# Shaping an antibody Fv against LepA

The target is the GTP-binding protein LepA from Bacteroidota.

Target sequence: MTTYIAQFTAKHQILQVEQNSIFIWRQESGAIDTSLLEDKIKRESALHFYELVAGEDYDINQEDILVTIEKTQAFSG

Starting Fv, numbered sequentially along each chain: VH: QVQLVQSGAEVKKPGASVKVSCKASGYTAASYFIHWVRQAPGQGLEWMGYIYVSRGFTKYNEKFKGKATMTSDTSASTAYMELSSLRSDDTAVYYCARTAWGEFLVSEYWGQGTTVTVSS VL: DIVMTQSPSTLSASVGDRVTITCKASQSVKYFLAWYQQKPGKAPKLLISDANFLQSGVPSRFSGSGSGTEFTLTISSLQPDDFATYFCQQLYYLSLTFGQGTKLEIK

Modelled complex:
């Protein structure tokens, strides 16, 4: 198992809010499935955006979130 | 290694309230999610909501908004769920569940369940 | 809300049988699906995460497959310990939902 980080930007296309952050995960060393990674980041960002707007009684749909992965990096050990 | 221990069974009358506790033991992470899941007699599992323990941030299944209130005490490693205005159809086993490290939604650790019986 | 529909609702089988349980989502949940096992009077036990990732300590006769809207749990050779109720749960959308359950009984 290897620890990876992705630098990403997530933008909610309707609310026009944005998150610039990193996503940390572990997987076997090798190729990164970018589509799966984007979907995992969408879930993370949906939680973040929901927290920001929870008082507005607005539910967040992950399909309204656009993710851009800027850089990925592996850490071994 | 992580264990979740819930408070004991409760018998309540309609209109009362109940507060179920869920204490985590073993490794104590500073931040984790506690999910609450209901199972009525002979029925399936029903997700009620979660609480992000370090921030007290919650998300409820719409069905349980106004019925359930989730809180936490990080110093005691304990999450709570209070059910108000109890009715007979609130009779169920209530489970708490915790995610593994690095997972936000998948419930790997489960409490033993707390039976709440509402009868006149 | 995402509806998760399991089939069959009840399944009768014998020790040694190959068993397949299906879970269908009303919308794509990508790969974010978990399977749980529950025995009477006990808490659910996580078997599989991410559609096909077998949890530590779960016997290798259990396997999961699928993506999008259709998923299966397979037990390759049924053992006495496997008679239980099985639930799927979608974990892509934040309002999490379980399937209604599949009860696996001795034939």
């Amino acid at each position: 198992m290897t620890t990876y980080i992705a630098q990403f930007t997530a933008k909610h296309q309707i609310l026009q809010v944005e998150q610039n952050s990193i996503f940390i995960w572990r997987q076997e060393s090798g190729a990164i499935d970018t589509s799966l990674l984007e979907d995992k980041i969408k879930r993370e960002s949906a939680l973040h955006f929901y927290e920001l707007v929870a008082g507005e009684d607005y539910d967040i749909n992950q399909e309204d979130i656009l993710v851009t992965i800027e850089k990925t990096q592996a850490f071994s050990g | 290694q992580v264990q979740l221990v819930q408070s004991g069974a409760e018998v309540k009358k309609p209109g009362a309230s109940v507060k179920v506790s869920c204490k985590a033991s073993g490794y104590t992470a500073a931040s984790y999610f506690i999910h609450w899941v209901r199972q009525a007699p002979g029925q399936g599992l029903e997700w009620m909501g979660y609480i992000y323990v370090s921030r007290g941030f919650t998300k409820y299944n719409e069905k349980f908004k106004g019925k359930a209130t989730m809180t936490s005490d990080t110093s005691a490693s304990t999450a709570y769920m209070e059910l108000s205005s109890l009715r007979s159809d609130d009779t169920a086993v209530y489970y708490c569940a915790r995610t593994a490290w690095g997972e936000f939604l998948v419930s790997e650790y489960w409490g033993q369940g707390t039976t709440v019986t509402v009868s006149s | 809300d995402i509806v998760m529909t399991q089939s069959p609702s009840t399944l009768s089988a014998s020790v040694g049988d190959r068993v397949t349980i299906t879970c269908k989502a009303s919308q794509s949940v990508k790969y974010f699906l978990a399977w749980y096992q529950q025995k009477p009077g006990k808490a659910p036990k996580l078997l599989i995460s991410d559609a096909n990732f077998l949890q530590s300590g779960v016997p290798s006769r259990f396997s999961g497959s699928g993506s999008g809207t259709e998923f299966t749990l397979t037990i390759s050779s049924l053992q006495p310990d496997d008679f239980a109720t099985y639930f799927c749960q979608q974990l892509y959308y934040l309002s999490l939902t379980f399937g209604q359950g599949t009860k696996l009984e001795i034939k």

All structures and binding effects described here are computed predictions, not measurements.

## Step 1: VL L91T

VL L91, in CDR-L3, hydrogen-bonds through its backbone to target R43. With threonine here, predicted binding is stronger, and the variant becomes the working design. The backbone bond persists, so the contacts leave the gain unexplained.

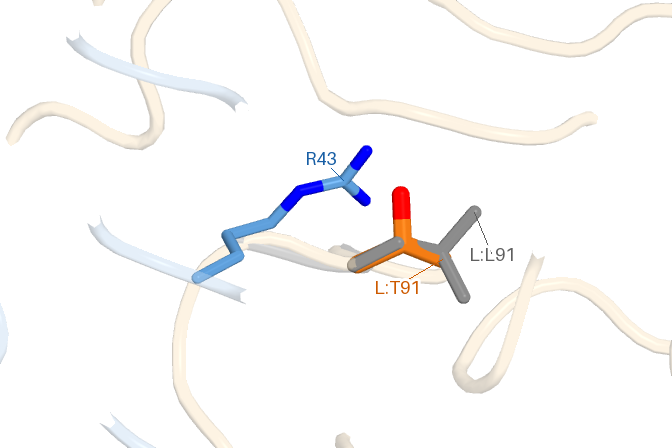
VL L91T beside target R43, with the old side chain gray, the new one orange and the target blue. Throughout, dashed lines are the polar contacts of just the one model drawn; the description keeps to bonds found in a majority of the models.

## Step 2: VL F32W

Tryptophan replaces VL F32, a CDR-L1 residue lying against helical target residues L36, D39, K40 and R43. Predicted affinity falls sharply, and phenylalanine stays. The variant cannot be placed reliably on the target; the indole may be too bulky for this surface.

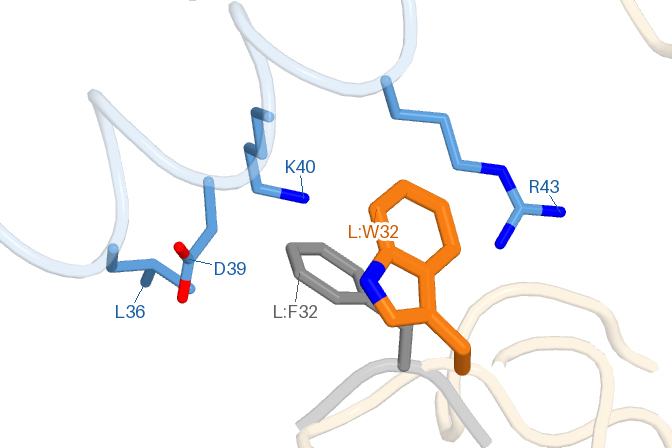
VL F32W with target L36, D39, K40 and R43.

## Step 3: VL F32S

The same ring on the helix gives way to a small, polar serine. The variant is a much poorer predicted binder and is set aside. Its binding geometry is uncertain, but serine probably offers too little nonpolar surface to cover the patch.

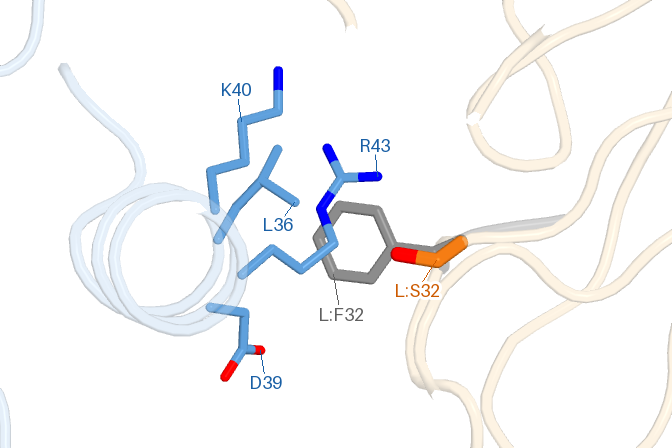
VL F32S, superimposed on the working design's pose, with target L36, D39, K40 and R43.

## Step 4: VL Y92T

VL Y92 rests against target R43 and Q62, and hydrogen-bonds to target E63 and, through the backbone, to Q62. The predicted effect of threonine is strongly negative, so tyrosine remains. No dependable complex emerges. Threonine keeps a hydroxyl but presumably lacks the reach and broad face of the ring.

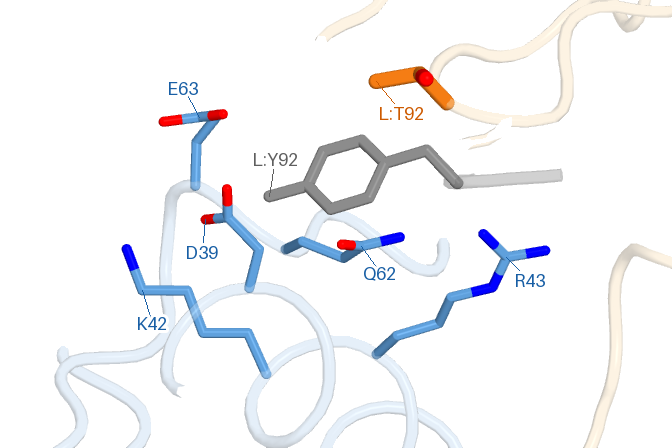
VL Y92T with target D39, K42, R43, Q62 and E63.

## Step 5: VH Y50F/F57R and VL K30Q/L94D

In the working design, VH Y50 touches target L47, and VH F57 covers target Y50, E51 and A54. VL K30 meets target D39, and VL L94 meets target A46 and Y50. Predicted binding is far weaker, and all four changes are dropped. The pose is unresolved. Putting charges at two hydrophobic contacts may be costly, though no single change can be blamed.

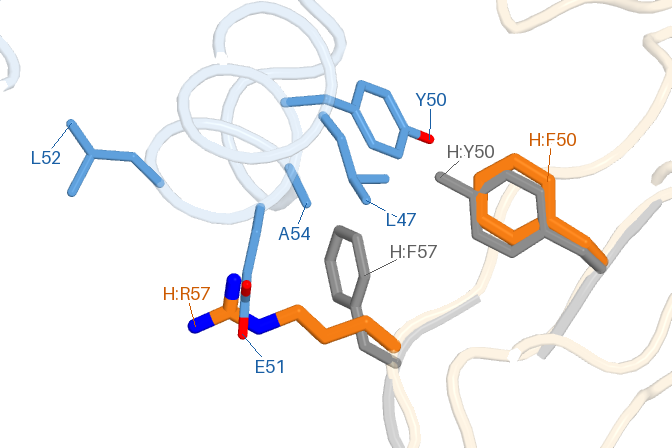
VH Y50F/F57R, superimposed on the working design's pose, with target L47, Y50, E51 and A54.

## Step 6: VL Y93T

VL Y93 only grazes target N61, Q62 and E63. Predicted affinity falls with threonine, and the change is discarded. The new residue brushes target Q62 alone, and neighboring VL Y92 loses its packing against target R43. VL Y93 may therefore help position the loop.

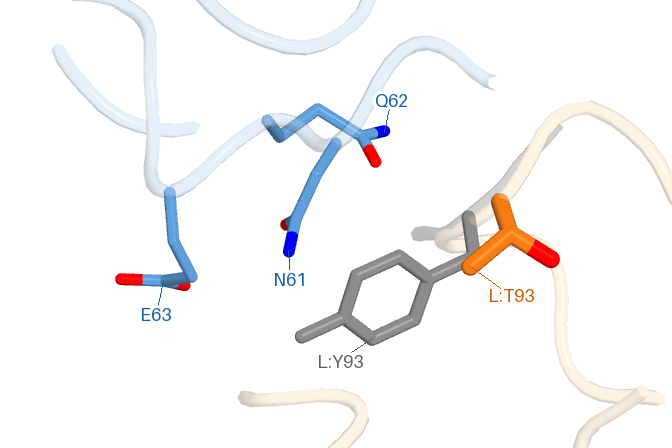
VL Y93T with target N61, Q62 and E63.

## Step 7: VL F32Q

Glutamine takes the place of VL F32 against target L36, D39, K40 and R43. Predicted binding is much weaker, leaving the working design as it was. The new contacts cannot be assigned, but an amide plausibly makes a poor partner for leucine and the hydrocarbon stems of lysine and arginine.

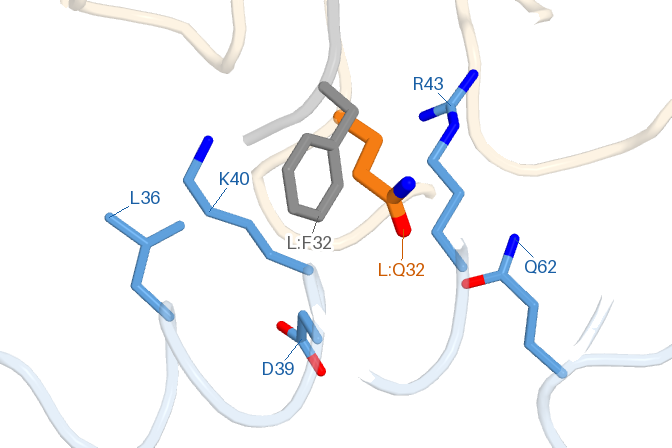
VL F32Q with target L36, D39, K40, R43 and Q62.

## Step 8: VH F57N

VH F57, in CDR-H2, lies over target Y50, E51 and A54. Asparagine makes the Fv a far poorer predicted binder and is not kept. No reliable arrangement is found, and the loss suggests that this position needs nonpolar contact with the helix.

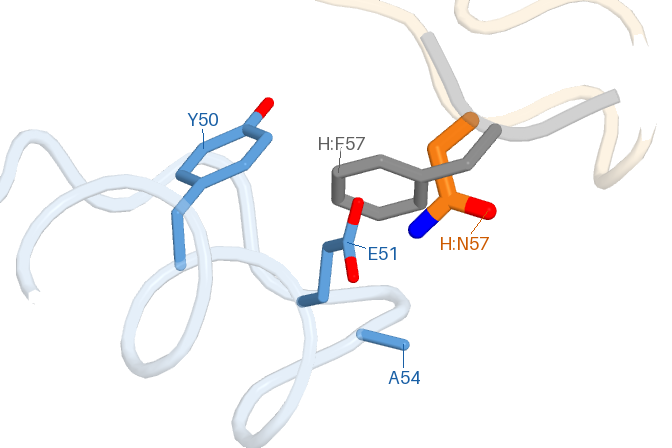
VH F57N with target Y50, E51 and A54.

## Step 9: VL F32Y

This change adds just a hydroxyl to the ring facing target L36, D39, K40 and R43. Predicted affinity falls steeply, and phenylalanine is retained. Although the geometry is in doubt, the result fits a site that tolerates neither extra bulk nor polarity.

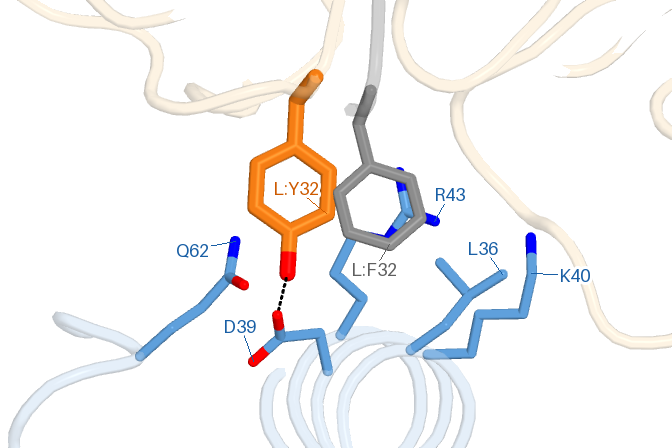
VL F32Y with target L36, D39, K40, R43 and Q62.

## Step 10: VH Y50M and VL K30H/F32Q/L94W

VH Y50 contacts target L47, VL K30 and F32 contact the helix around target D39, and VL L94 contacts target A46 and Y50. The combined predicted effect is strongly negative, and nothing carries forward. The variant has no trustworthy pose. VL F32Q, already damaging alone, could account for the loss, so the other changes cannot be judged.

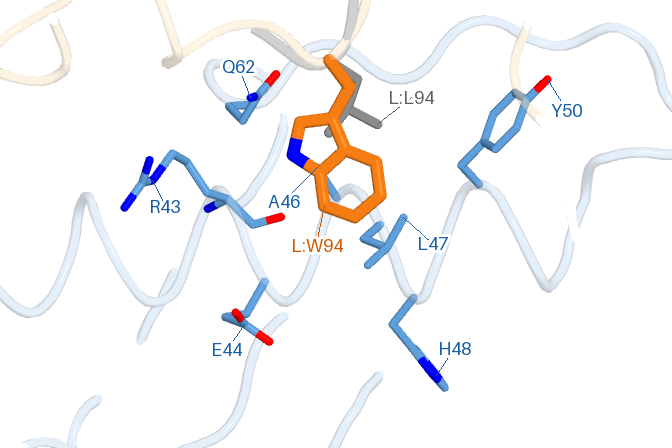
VL L94W, superimposed on the working design's pose, with target R43, A46, L47 and Y50.

## Step 11: VL F32L

Leucine replaces the VL F32 ring against target L36, D39, K40 and R43. Predicted affinity rises, and the change enters the working design. VL L32 touches target D39 and K40, while target R43 now packs against VH L105 and no longer against VL Y92. A smaller side chain that is still hydrophobic may let the surrounding loops settle more favorably.

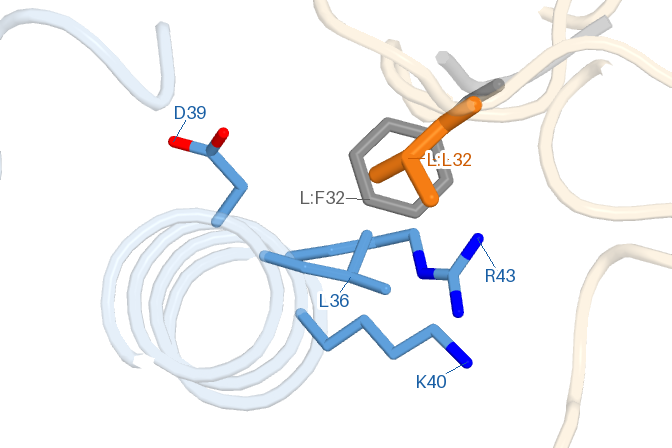
VL F32L with target L36, D39, K40 and R43.

## Step 12: VH K59F and VL L32W/Y92H/Y93T

VH K59 lies against target Y50 and forms a salt bridge with target D59. VL L32 touches target D39 and K40, VL Y92 engages target D39, Q62 and E63, and VL Y93 skims target N61 to E63. This much poorer predicted binder is rejected. Its placement is uncertain, but tryptophan at VL 32 and threonine at VL 93 are each unfavorable in earlier steps and probably contribute.

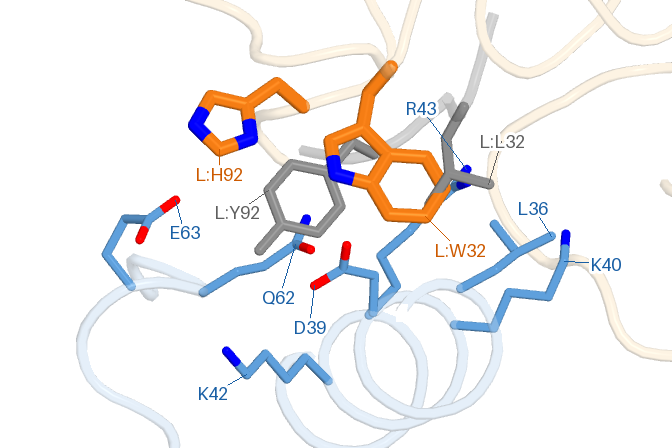
VL L32W/Y92H with target D39, K40, R43, Q62 and E63.

## Step 13: VH W101E

VH W101, in CDR-H3, leans on target strand residues W25 and R26. With glutamate, predicted binding is essentially unchanged, and tryptophan stays. VH E101 makes no lasting target contact, and VH E103 loses its salt bridge to target K40. These interactions apparently add little net benefit.

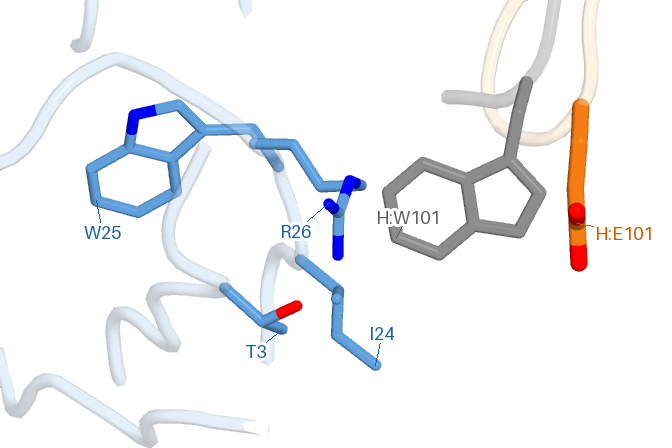
VH W101E with target T3, I24, W25 and R26.

## Step 14: VH Y52N

VH Y52, in CDR-H2, has no persistent contact with the target. The predicted effect of asparagine is positive, and it is adopted. VH N52 hydrogen-bonds to target E51, and VH T58 gains a backbone hydrogen bond to target Y50, which VH F57 no longer packs against. The shorter side chain may allow the loop to shift into a better hydrogen-bonding position.

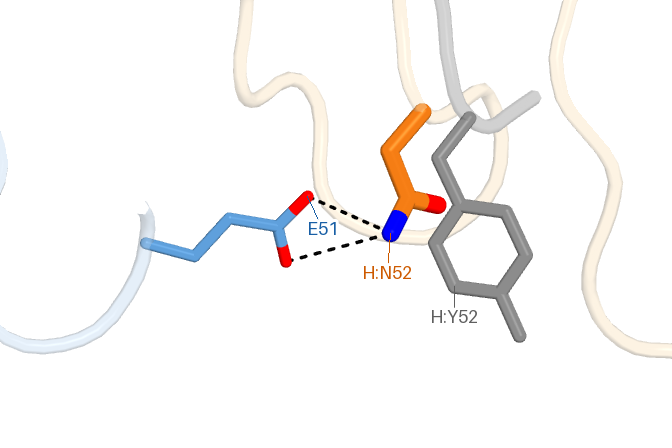
VH Y52N with target E51.

## Step 15: VH Y50M/F57W and VL K30Y/T91S

VH Y50 meets target L47, and VH F57 meets target E51 and A54. VL K30 touches target D39 and pairs with target E63, while the VL T91 backbone bonds to target R43. Predicted binding is far weaker, so the working design stands. No convincing complex results. A lost salt bridge or crowding at VH 57 could contribute, but the effects cannot be separated.

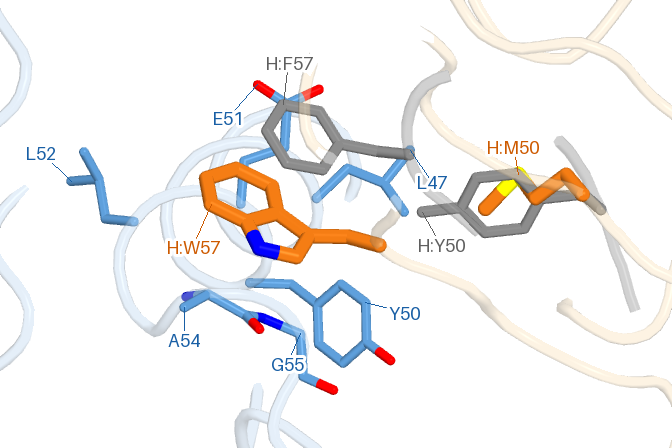
VH Y50M/F57W with target L47, Y50, E51 and A54.

## Step 16: VH A29F/F57V/E103D and VL Y31K

VH A29 has no regular target partner, VH F57 touches target E51 and A54, and VH E103 forms salt bridges with target K40 and R43. VL Y31 just reaches target L36. The variant is a better predicted binder, and all four changes are kept.

VL K31 forms a salt bridge with target D33, VH V57 contacts target Y50 and E51, and VH D103 keeps only the bridge to target R43. VH F29 remains without a steady partner, while VL F53 gains contact with target M1. The new charge pair and compact hydrophobic valine are plausible contributors, though neither is tested alone.

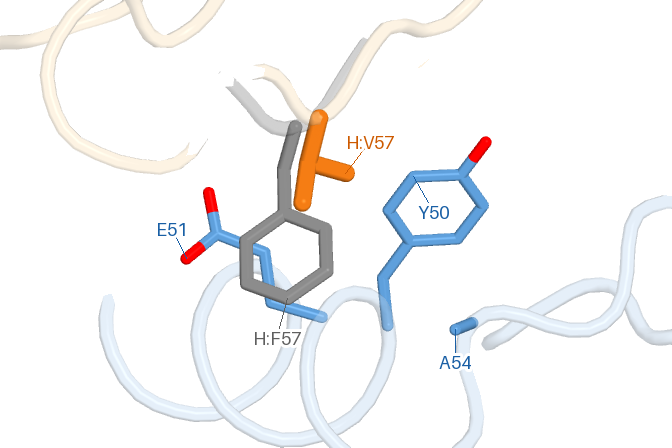
VH F57V with target Y50, E51 and A54.

## What the target asks of a binder

The best design overall carries VH A29F/Y52N/F57V/E103D and VL Y31K/F32L/L91T. Its predicted binding is far stronger than that of the starting Fv, and its interface is modelled with confidence.

Final sequence: VH: QVQLVQSGAEVKKPGASVKVSCKASGYTFASYFIHWVRQAPGQGLEWMGYINVSRGVTKYNEKFKGKATMTSDTSASTAYMELSSLRSDDTAVYYCARTAWGDFLVSEYWGQGTTVTVSS VL: DIVMTQSPSTLSASVGDRVTITCKASQSVKKLLAWYQQKPGKAPKLLISDANFLQSGVPSRFSGSGSGTEFTLTISSLQPDDFATYFCQQTYYLSLTFGQGTKLEIK

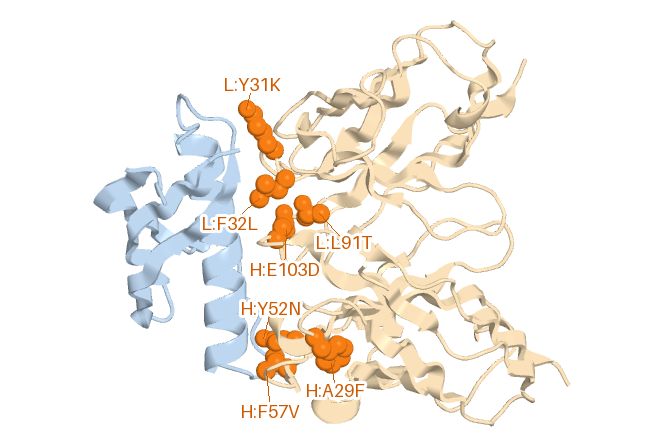
The final complex, with the target pale blue, the binder pale orange and side chains that differ from the start as orange spheres.

The predictions favor closely fitted hydrophobic contact along the target's helical surface. VL 32, facing target D39, K40 and R43, does best with leucine, followed by phenylalanine. VH Y50, VH F104 and VL L94 gather around target L47, although none is varied alone. Beside target Y50 and E51, VH 57 accommodates phenylalanine or, alongside other changes, valine.

Around this core, the favored designs supply polar partners. VH N52 and R55 engage target E51, VL T91 and VH D103 hold target R43, and VL D50 pairs with target K40. Lysines at VL 30 and 31 meet target E63 and D33, respectively. Tyrosine is preferred at VL 92 and 93, near target Q62 and E63.

The predictions argue against larger or polar residues at VL 32, asparagine at VH 57, and shortening either CDR-L3 tyrosine to threonine. They also show that contact alone is a weak guide to importance: replacing VH W101 leaves predicted affinity about level, whereas replacing the lightly touching VL Y93 lowers it.